# An antibody Fv against a putative archaeal transcriptional regulator

The starting design is an antibody Fv that sits across a loop and the neighbouring helices and strands of its target, a putative transcriptional regulator from unclassified Candidatus Bathyarchaeota. Every structure and every verdict on binding here comes from computation, not measurement.

Target sequence: MIRVIESLLQGLHGPIILWLLRQAPLHGYGLMKELSRLTGRNLGPSIVYPFLHRLEENDLVESIWVRHEGRSRRYYSLTKKGEALLKRIRYLFHNRLSEVLNDFLSEESS

Starting design: VH: QVQLVQSGAEVKKPGASVKVSCKAFGYDFAEHALHWVRQAPGQGLEWVGWILPLIAKTRYAQKFQGRVTMTRDTSISTAYMELSRLRSDDTAVYYCARMRSIKTRPLDSWGQGTMVTVSS VL: DIQMTQSPSSVSASVGDRVTIACQASQYISDNLNWYQQRPGKAPQLLIYKASTLQSGVPSRFSGSGSGTDFTLTINSLQPEDFATYYCQQGFDLPYTFGGGTKLEIK

The predicted pose of the binder on its target:
Amino acid sequence: MIRVIESLLQGLHGPIILWLLRQAPLHGYGLMKELSRLTGRNLGPSIVYPFLHRLEENDLVESIWVRHEGRSRRYYSLTKKGEALLKRIRYLFHNRLSEVLNDFLSEESS
Amino acid sequence: QVQLVQSGAEVKKPGASVKVSCKAFGYDFAEHALHWVRQAPGQGLEWVGWILPLIAKTRYAQKFQGRVTMTRDTSISTAYMELSRLRSDDTAVYYCARMRSIKTRPLDSWGQGTMVTVSS
Amino acid sequence: DIQMTQSPSSVSASVGDRVTIACQASQYISDNLNWYQQRPGKAPQLLIYKASTLQSGVPSRFSGSGSGTDFTLTINSLQPEDFATYYCQQGFDLPYTFGGGTKLEIK
Repeated sequence: MIRVIESLLQGLHGPIILWLLRQAPLHGYGLMKELSRLTGRNLGPSIVYPFLHRLEENDLVESIWVRHEGRSRRYYSLTKKGEALLKRIRYLFHNRLSEVLNDFLSEESS
Repeated sequence: QVQLVQSGAEVKKPGASVKVSCKAFGYDFAEHALHWVRQAPGQGLEWVGWILPLIAKTRYAQKFQGRVTMTRDTSISTAYMELSRLRSDDTAVYYCARMRSIKTRPLDSWGQGTMVTVSS
Repeated sequence: DIQMTQSPSSVSASVGDRVTIACQASQYISDNLNWYQQRPGKAPQLLIYKASTLQSGVPSRFSGSGSGTDFTLTINSLQPEDFATYYCQQGFDLPYTFGGGTKLEIK
């Protein structure tokens, strides 16, 4: 079964995660909450953590365990390679997909 | 009440380095990004970079890459910005400012500023 | 980098006037636009965040609007303490960038 909206959102998980981590380092739960908010989906650990693992294996993100106020959390941040990939993704959206995306973002006045 | 208190004014010669401190009160210092913003006399605001104290992760504006270092000491809730190889156009008031949250991202509390004067 | 263009660069007005300040981003920034007030010799203070939400303690005569690339700050019924410099700032992407400022002066 092909689901166009589901496939689109799934393809955007990586770019959105890279974009979030460019803003600030986040722990895994924080990433799940923000990704869910931005996509309008309830994304859980079974989707988000395997994807974070793949990003780290490819040196696009890095992580560190931190103990703070009695809790241990794994924080993710963007690597230089991850920043470079995000720049290439922005180039794609701005220079190759812009005609379609600009139409999607325009408001119908009537 | 959130408060940021900065070190006093500095006068430096070209080629020297300066280290400005920013001590935080009234919030969880480790969990909020701390930004550095400067303002040359009679001019507007320019972003220098930020640090997340919890993990010491930093980001710098490209213009300052290689000359700025941001550090912190979480045990005394204090952040530091060091700028090296100073030149006269680095003369400015340097502010530290707290980012409220990742969701909204305003700089909702500012230090009083530290004047750094670079003159021969 | 996202460039922020503020206009006007200065405005003269009287107590009681309405003033509108414009801010334009060089690309889409959604509603990630903040406004700061800076009185002479003081640090900037947050007025408005997320384009239209007033920071706690900011008088209701201040309001913000806009989304995307075009934003405005409106000050209704100017008070003596409102004569200051105003900056917009985008928080959408790094490096964070500020508008050039608008100096509001007594006529």

Numbering is sequential along each chain. Binder residues carry a VH or VL label, and unlabelled residues belong to the target.

CDR-H2 covers the target loop at Ala24 and Pro25 with VH Trp50 and VH Leu52, while VH Leu54 and VH Ile55 lie against the strands around Tyr75. CDR-H1 meets His68. CDR-H3 approaches the same loop through VH Ile102, and CDR-L3 faces the helical residues Trp19, Arg22 and Arg90.

## The Trp19 helix and the salt bridges

Trial 1, VL F92E, is predicted to weaken binding. VL Phe92 rests against target Trp19, whereas the glutamate variant cannot be placed with confidence. A carboxylate is probably a poor replacement for an aromatic ring beside an indole.

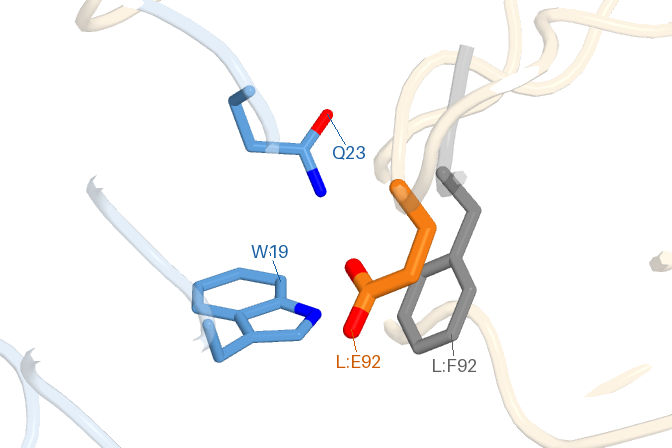
VL F92E near target Trp19 and Gln23, with the old side chain gray, the new one orange and target residues blue. Each close-up shows one of several predicted models, with close polar atoms joined by dashes; the text follows the consensus of the predictions, so the two can differ.

In trial 2, VH R105K is predicted to be tolerated, without displacing the starting design as the current lead. The CDR-H3 arginine lies against target Gln23, while lysine only grazes Gln23 and Trp19. A long, positively charged side chain may be enough here.

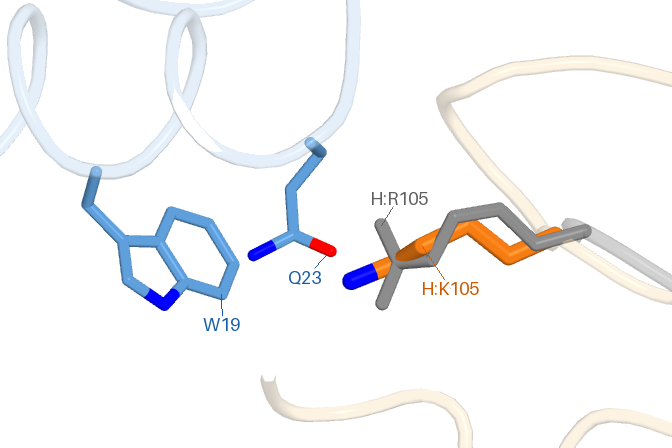
VH R105K beside target Trp19 and Gln23.

Trial 3 combines VH K57N + VH R105S and is expected to reduce affinity. In CDR-H2, VH Lys57 forms a salt bridge with target Glu62, hydrogen bonds to the Leu78 backbone and contacts Pro25 and Ser77. Both replacements are shorter and neutral, so lost reach or charge could matter, but no reliable pose emerges and their effects cannot be separated.

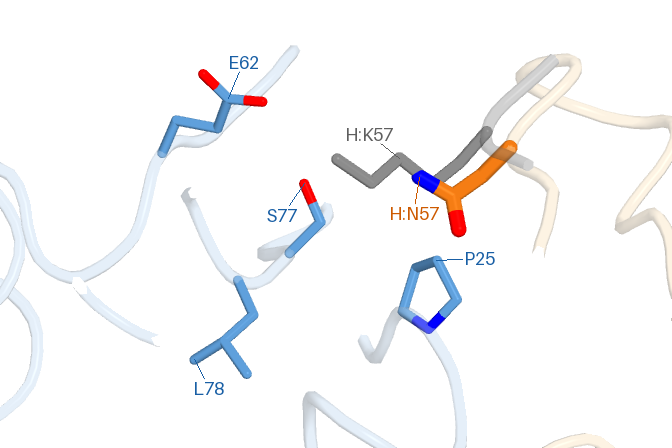
VH K57N with target Pro25, Glu62, Ser77 and Leu78.

VL D93T, in trial 4, is predicted to destabilize the complex. The CDR-L3 aspartate pairs with target Arg22 and Arg90. The variant's placement is uncertain, but threonine cannot form those salt bridges, which suggests that this basic patch favors an acid.

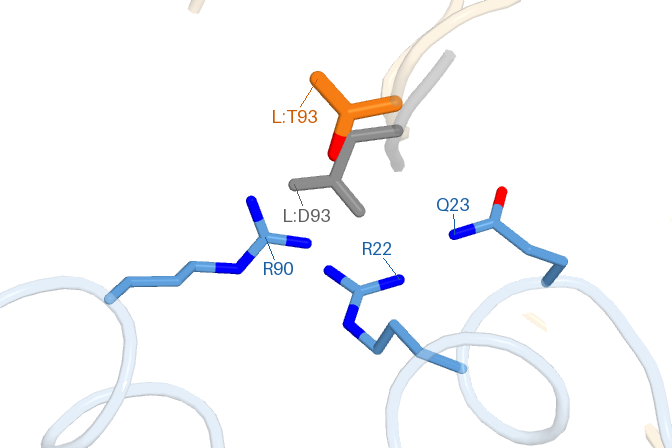
VL D93T with target Arg22, Gln23 and Arg90.

The variant of trial 5, VH R105T, is expected to be a weaker binder. It yields no dependable model of the complex. Since lysine is tolerated, the short, branched threonine may lack the charge or the reach toward target Gln23 that the longer residues share.

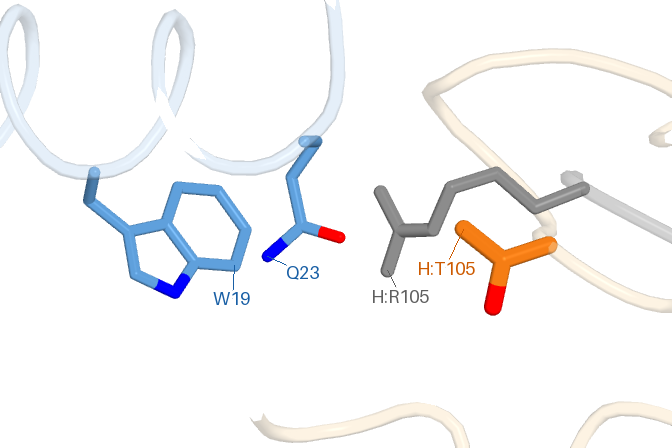
VH R105T near target Trp19 and Gln23.

## The helix bearing Glu34 and Arg37

Trial 6 introduces VH K103E, which is predicted to strengthen binding and gives the new current lead. The CDR-H3 lysine lies against target Arg37, while glutamate only brushes Leu26, Gly30 and Glu34. Some packing is lost elsewhere, so added contact does not explain the gain. A better charge match near Arg37 may help in this background.

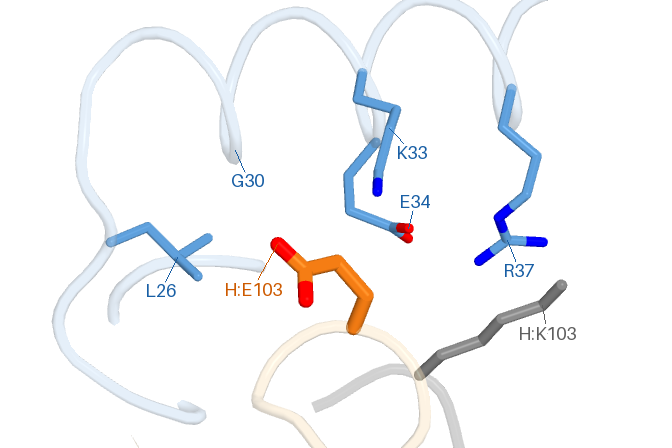
VH K103E with target Leu26, Gly30, Lys33, Glu34 and Arg37.

In trial 7, VH I55T + VH E103W is predicted to be damaging. Threonine puts a hydroxyl where VH Ile55 meets target Pro25, and tryptophan brings a bulky ring to a charged helix face. Either could be responsible, and the pose is too uncertain to tell.

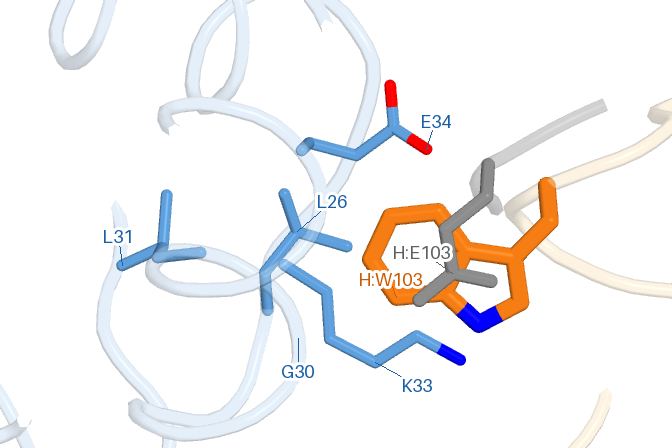
VH E103W with target Leu26, Gly30, Leu31, Lys33 and Glu34.

VL N32Y, in trial 8, is expected to enhance affinity and is carried forward. The CDR-L1 asparagine has no steady partner, but tyrosine hydrogen bonds to target Arg37, presumably because its longer side chain spans the gap. VH Trp50 and VH Ile102 also gain contact with Gln23.

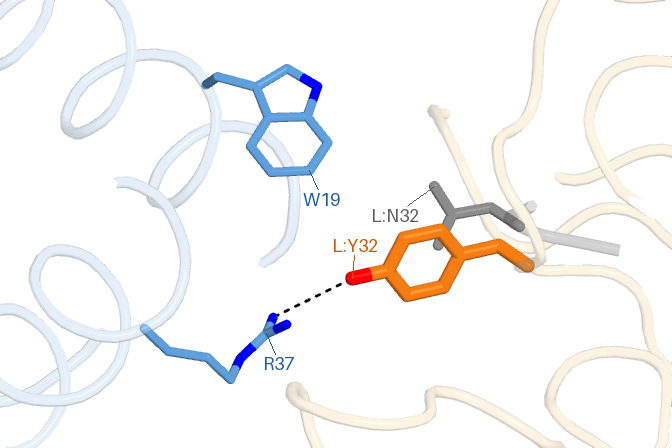
VL N32Y near target Trp19 and Arg37.

## CDR-H2 on the loop and strands

Trial 9, VH L54I + VH R59W, is predicted to be advantageous, and both substitutions enter the current lead. Isoleucine keeps leucine's contacts with target Val66, His68 and Tyr75. VH Arg59 pairs with Glu83 and hydrogen bonds to the Arg22 backbone, but sits near that arginine's positive charge; tryptophan merely skims Arg22. Elsewhere, VL Tyr96 gains a hydrogen bond to Gln23, while VH Trp50 loses Gln23 and VH Lys57 loses its salt bridge. Relief of repulsion may outweigh the losses, though neither substitution is tested alone.

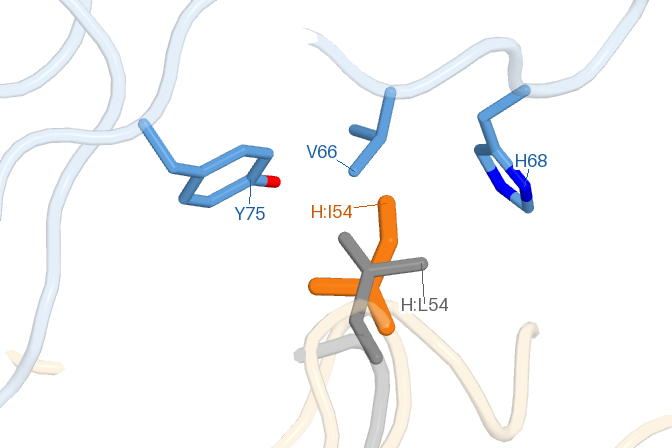
VH L54I against target Val66, His68 and Tyr75.

With VH W50I + VH E103M, the design in trial 10 is expected to be a much weaker binder. VH Trp50 covers target Ala24 and Pro25, whereas isoleucine makes no lasting contact. Methionine still touches Glu34 but gives up the salt bridge to Lys33 that VH Glu103 makes in the current lead. VL Leu94 also loses Gln23. Uncovering the loop is a plausible cost, although both substitutions may contribute.

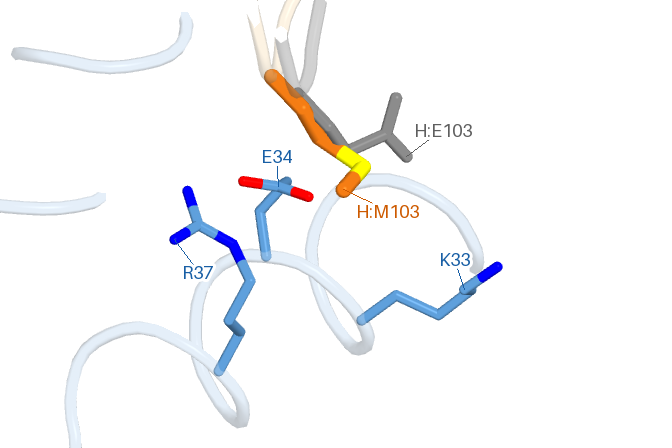
VH E103M beside target Lys33, Glu34 and Arg37.

## Around Gln23 and Ala24

In trial 11, VH A33L + VH S101Y is predicted to stabilize the complex, and both are kept. Neither original residue contacts the target steadily. The CDR-H1 leucine now reaches Ala24, while the CDR-H3 tyrosine hydrogen bonds to the Leu20 backbone and lies against Gln23, Ala24, Leu26 and Glu34. Together, the larger side chains appear to fill unused space.

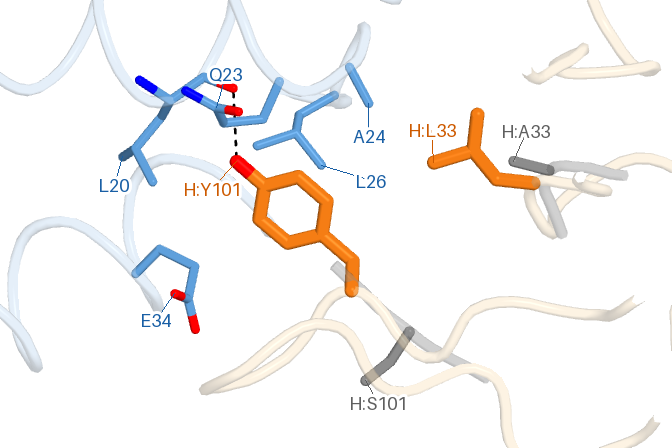
VH A33L + VH S101Y with target Leu20, Gln23, Ala24, Leu26 and Glu34.

Trial 12, VH Y101L + VL L94Y, is predicted to weaken binding. Leucine retains none of the contacts of VH Tyr101. VL Leu94 engages target Arg22 and Gln23 through packing and backbone hydrogen bonds, but tyrosine holds only Gln23. VH Trp50, VL Asp93 and VL Tyr96 also lose hydrogen bonds to Gln23, suggesting that the pair disturbs a shared network.

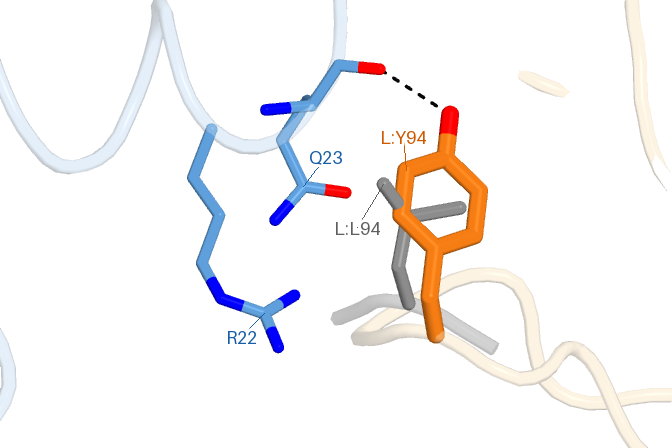
VL L94Y beside target Arg22 and Gln23.

VH M99W + VH Y101S, in trial 13, is expected to enhance affinity and becomes the current lead. In CDR-H3, tryptophan reaches target Ala24, where methionine has no steady contact, while the return to serine gives up the tyrosine's interactions. VH Lys57 regains Glu62 and VH Ile102 regains Gln23. An aromatic ring near Ala24 can apparently be supplied from either position, though the separate effects are unknown.

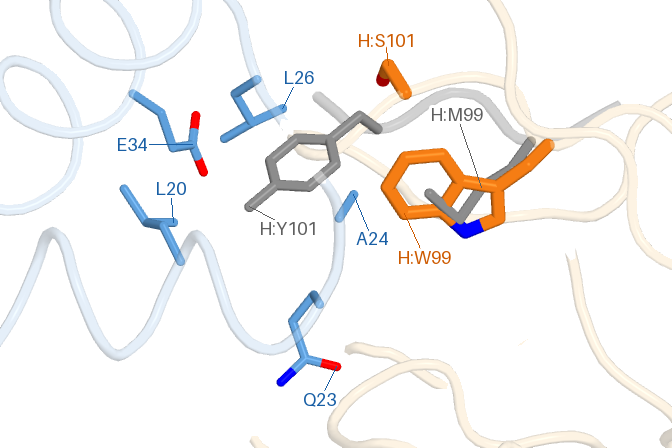
VH M99W + VH Y101S with target Leu20, Gln23, Ala24, Leu26 and Glu34.

## The VH hydrophobic patch and its charged rim

Trial 14 pairs VH L33I + VH E103K and is predicted to be tolerated, leaving the current lead unchanged. Isoleucine keeps the contact with target Ala24, lysine returns to Arg37, and VH Lys57 loses its salt bridge. The earlier advantage of glutamate may depend on its surroundings, or be offset here by the isoleucine.

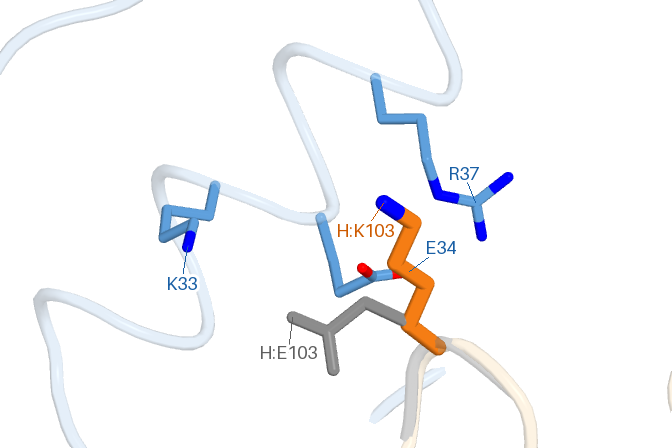
VH E103K near target Lys33, Glu34 and Arg37.

In trial 15, VH I54Y + VH E103N is expected to reduce affinity. Tyrosine still meets target Val66, His68 and Tyr75, and asparagine exchanges a like-charge approach to Glu34 for a hydrogen bond to Arg37. These contacts do not explain the decline, although lost packing between VH Asp28 and His68 hints at crowding by the ring.

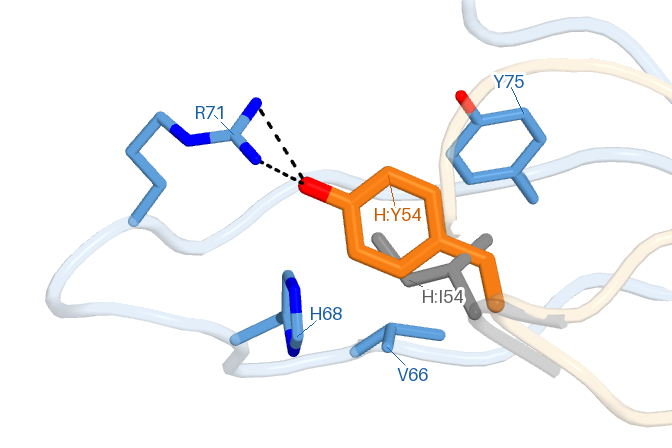
VH I54Y with target Val66, His68, Arg71 and Tyr75.

Trial 16, VH I55M + VH I102K, is predicted to be severely damaging. Methionine preserves the contacts with target Pro25, Ile64 and Tyr75. Lysine keeps Leu26 and Glu34 and adds Gly30, but loses the hold of VH Ile102 on Leu20 and Gln23. Placing a charge in this partly hydrophobic site may be costly, as may methionine's flexibility.

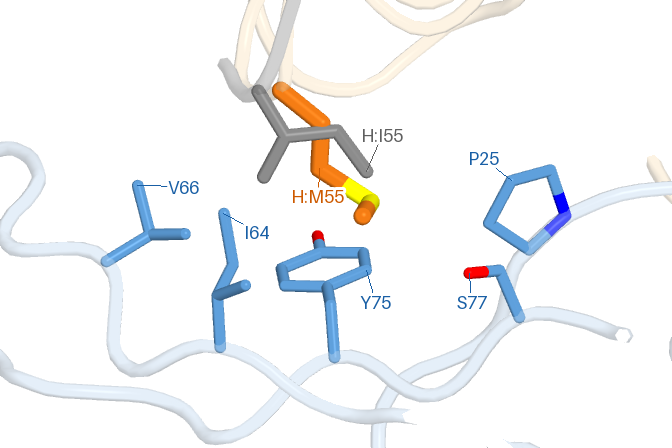
VH I55M with target Pro25, Ile64, Val66, Tyr75 and Ser77.

VH L33N, in trial 17, is predicted to leave binding about the same and is not adopted. Leucine rests on target Ala24, whereas asparagine only brushes Ala24 and Pro25, and VL Tyr96 loses its hydrogen bond to Gln23. The leucine's packing therefore seems dispensable in this background.

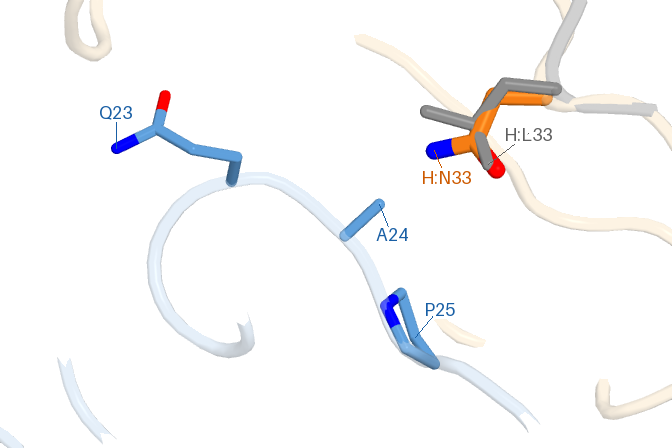
VH L33N near target Gln23, Ala24 and Pro25.

## The interface as a whole

The best design is that of trial 13, which is expected to be a far stronger binder than the start. It carries VH A33L + L54I + R59W + M99W + K103E and VL N32Y.

Final design: VH: QVQLVQSGAEVKKPGASVKVSCKAFGYDFAEHLLHWVRQAPGQGLEWVGWILPIIAKTWYAQKFQGRVTMTRDTSISTAYMELSRLRSDDTAVYYCARWRSIETRPLDSWGQGTMVTVSS VL: DIQMTQSPSSVSASVGDRVTIACQASQYISDYLNWYQQRPGKAPQLLIYKASTLQSGVPSRFSGSGSGTDFTLTINSLQPEDFATYYCQQGFDLPYTFGGGTKLEIK

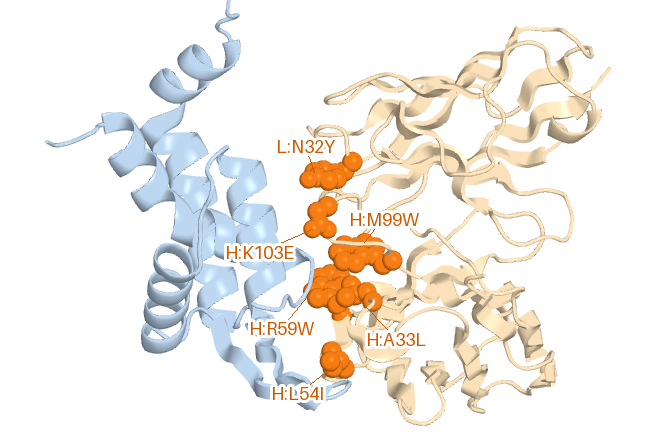
The final complex, with the target pale blue, the binder pale orange and side chains that differ from the start as orange spheres.

The predictions favor a hydrophobic cover over the target loop from Ala24 to Leu26, with tryptophan at VH 50, isoleucine at VH 102 and an aromatic residue at VH 99 or VH 101. Branched aliphatic residues at VH 54 and VH 55 extend it onto the strands, with VH Lys57 near Glu62. These preferences rest largely on paired substitutions.

On the helices, single substitutions support an aromatic ring at VL 92 against Trp19, an acid at VL 93 for Arg22 and Arg90, tyrosine at VL 32 for Arg37, and a long basic residue at VH 105. Leucine at VL 94 appears to suit the network around Gln23. VH 33 is permissive, and the preferred charge at VH 103 is unsettled.

The predictions disfavor removing the CDR-L3 ring or acid and shortening VH 105 to threonine. The largest predicted losses come with pairs that shrink VH Trp50 or put a charge in place of VH Ile102.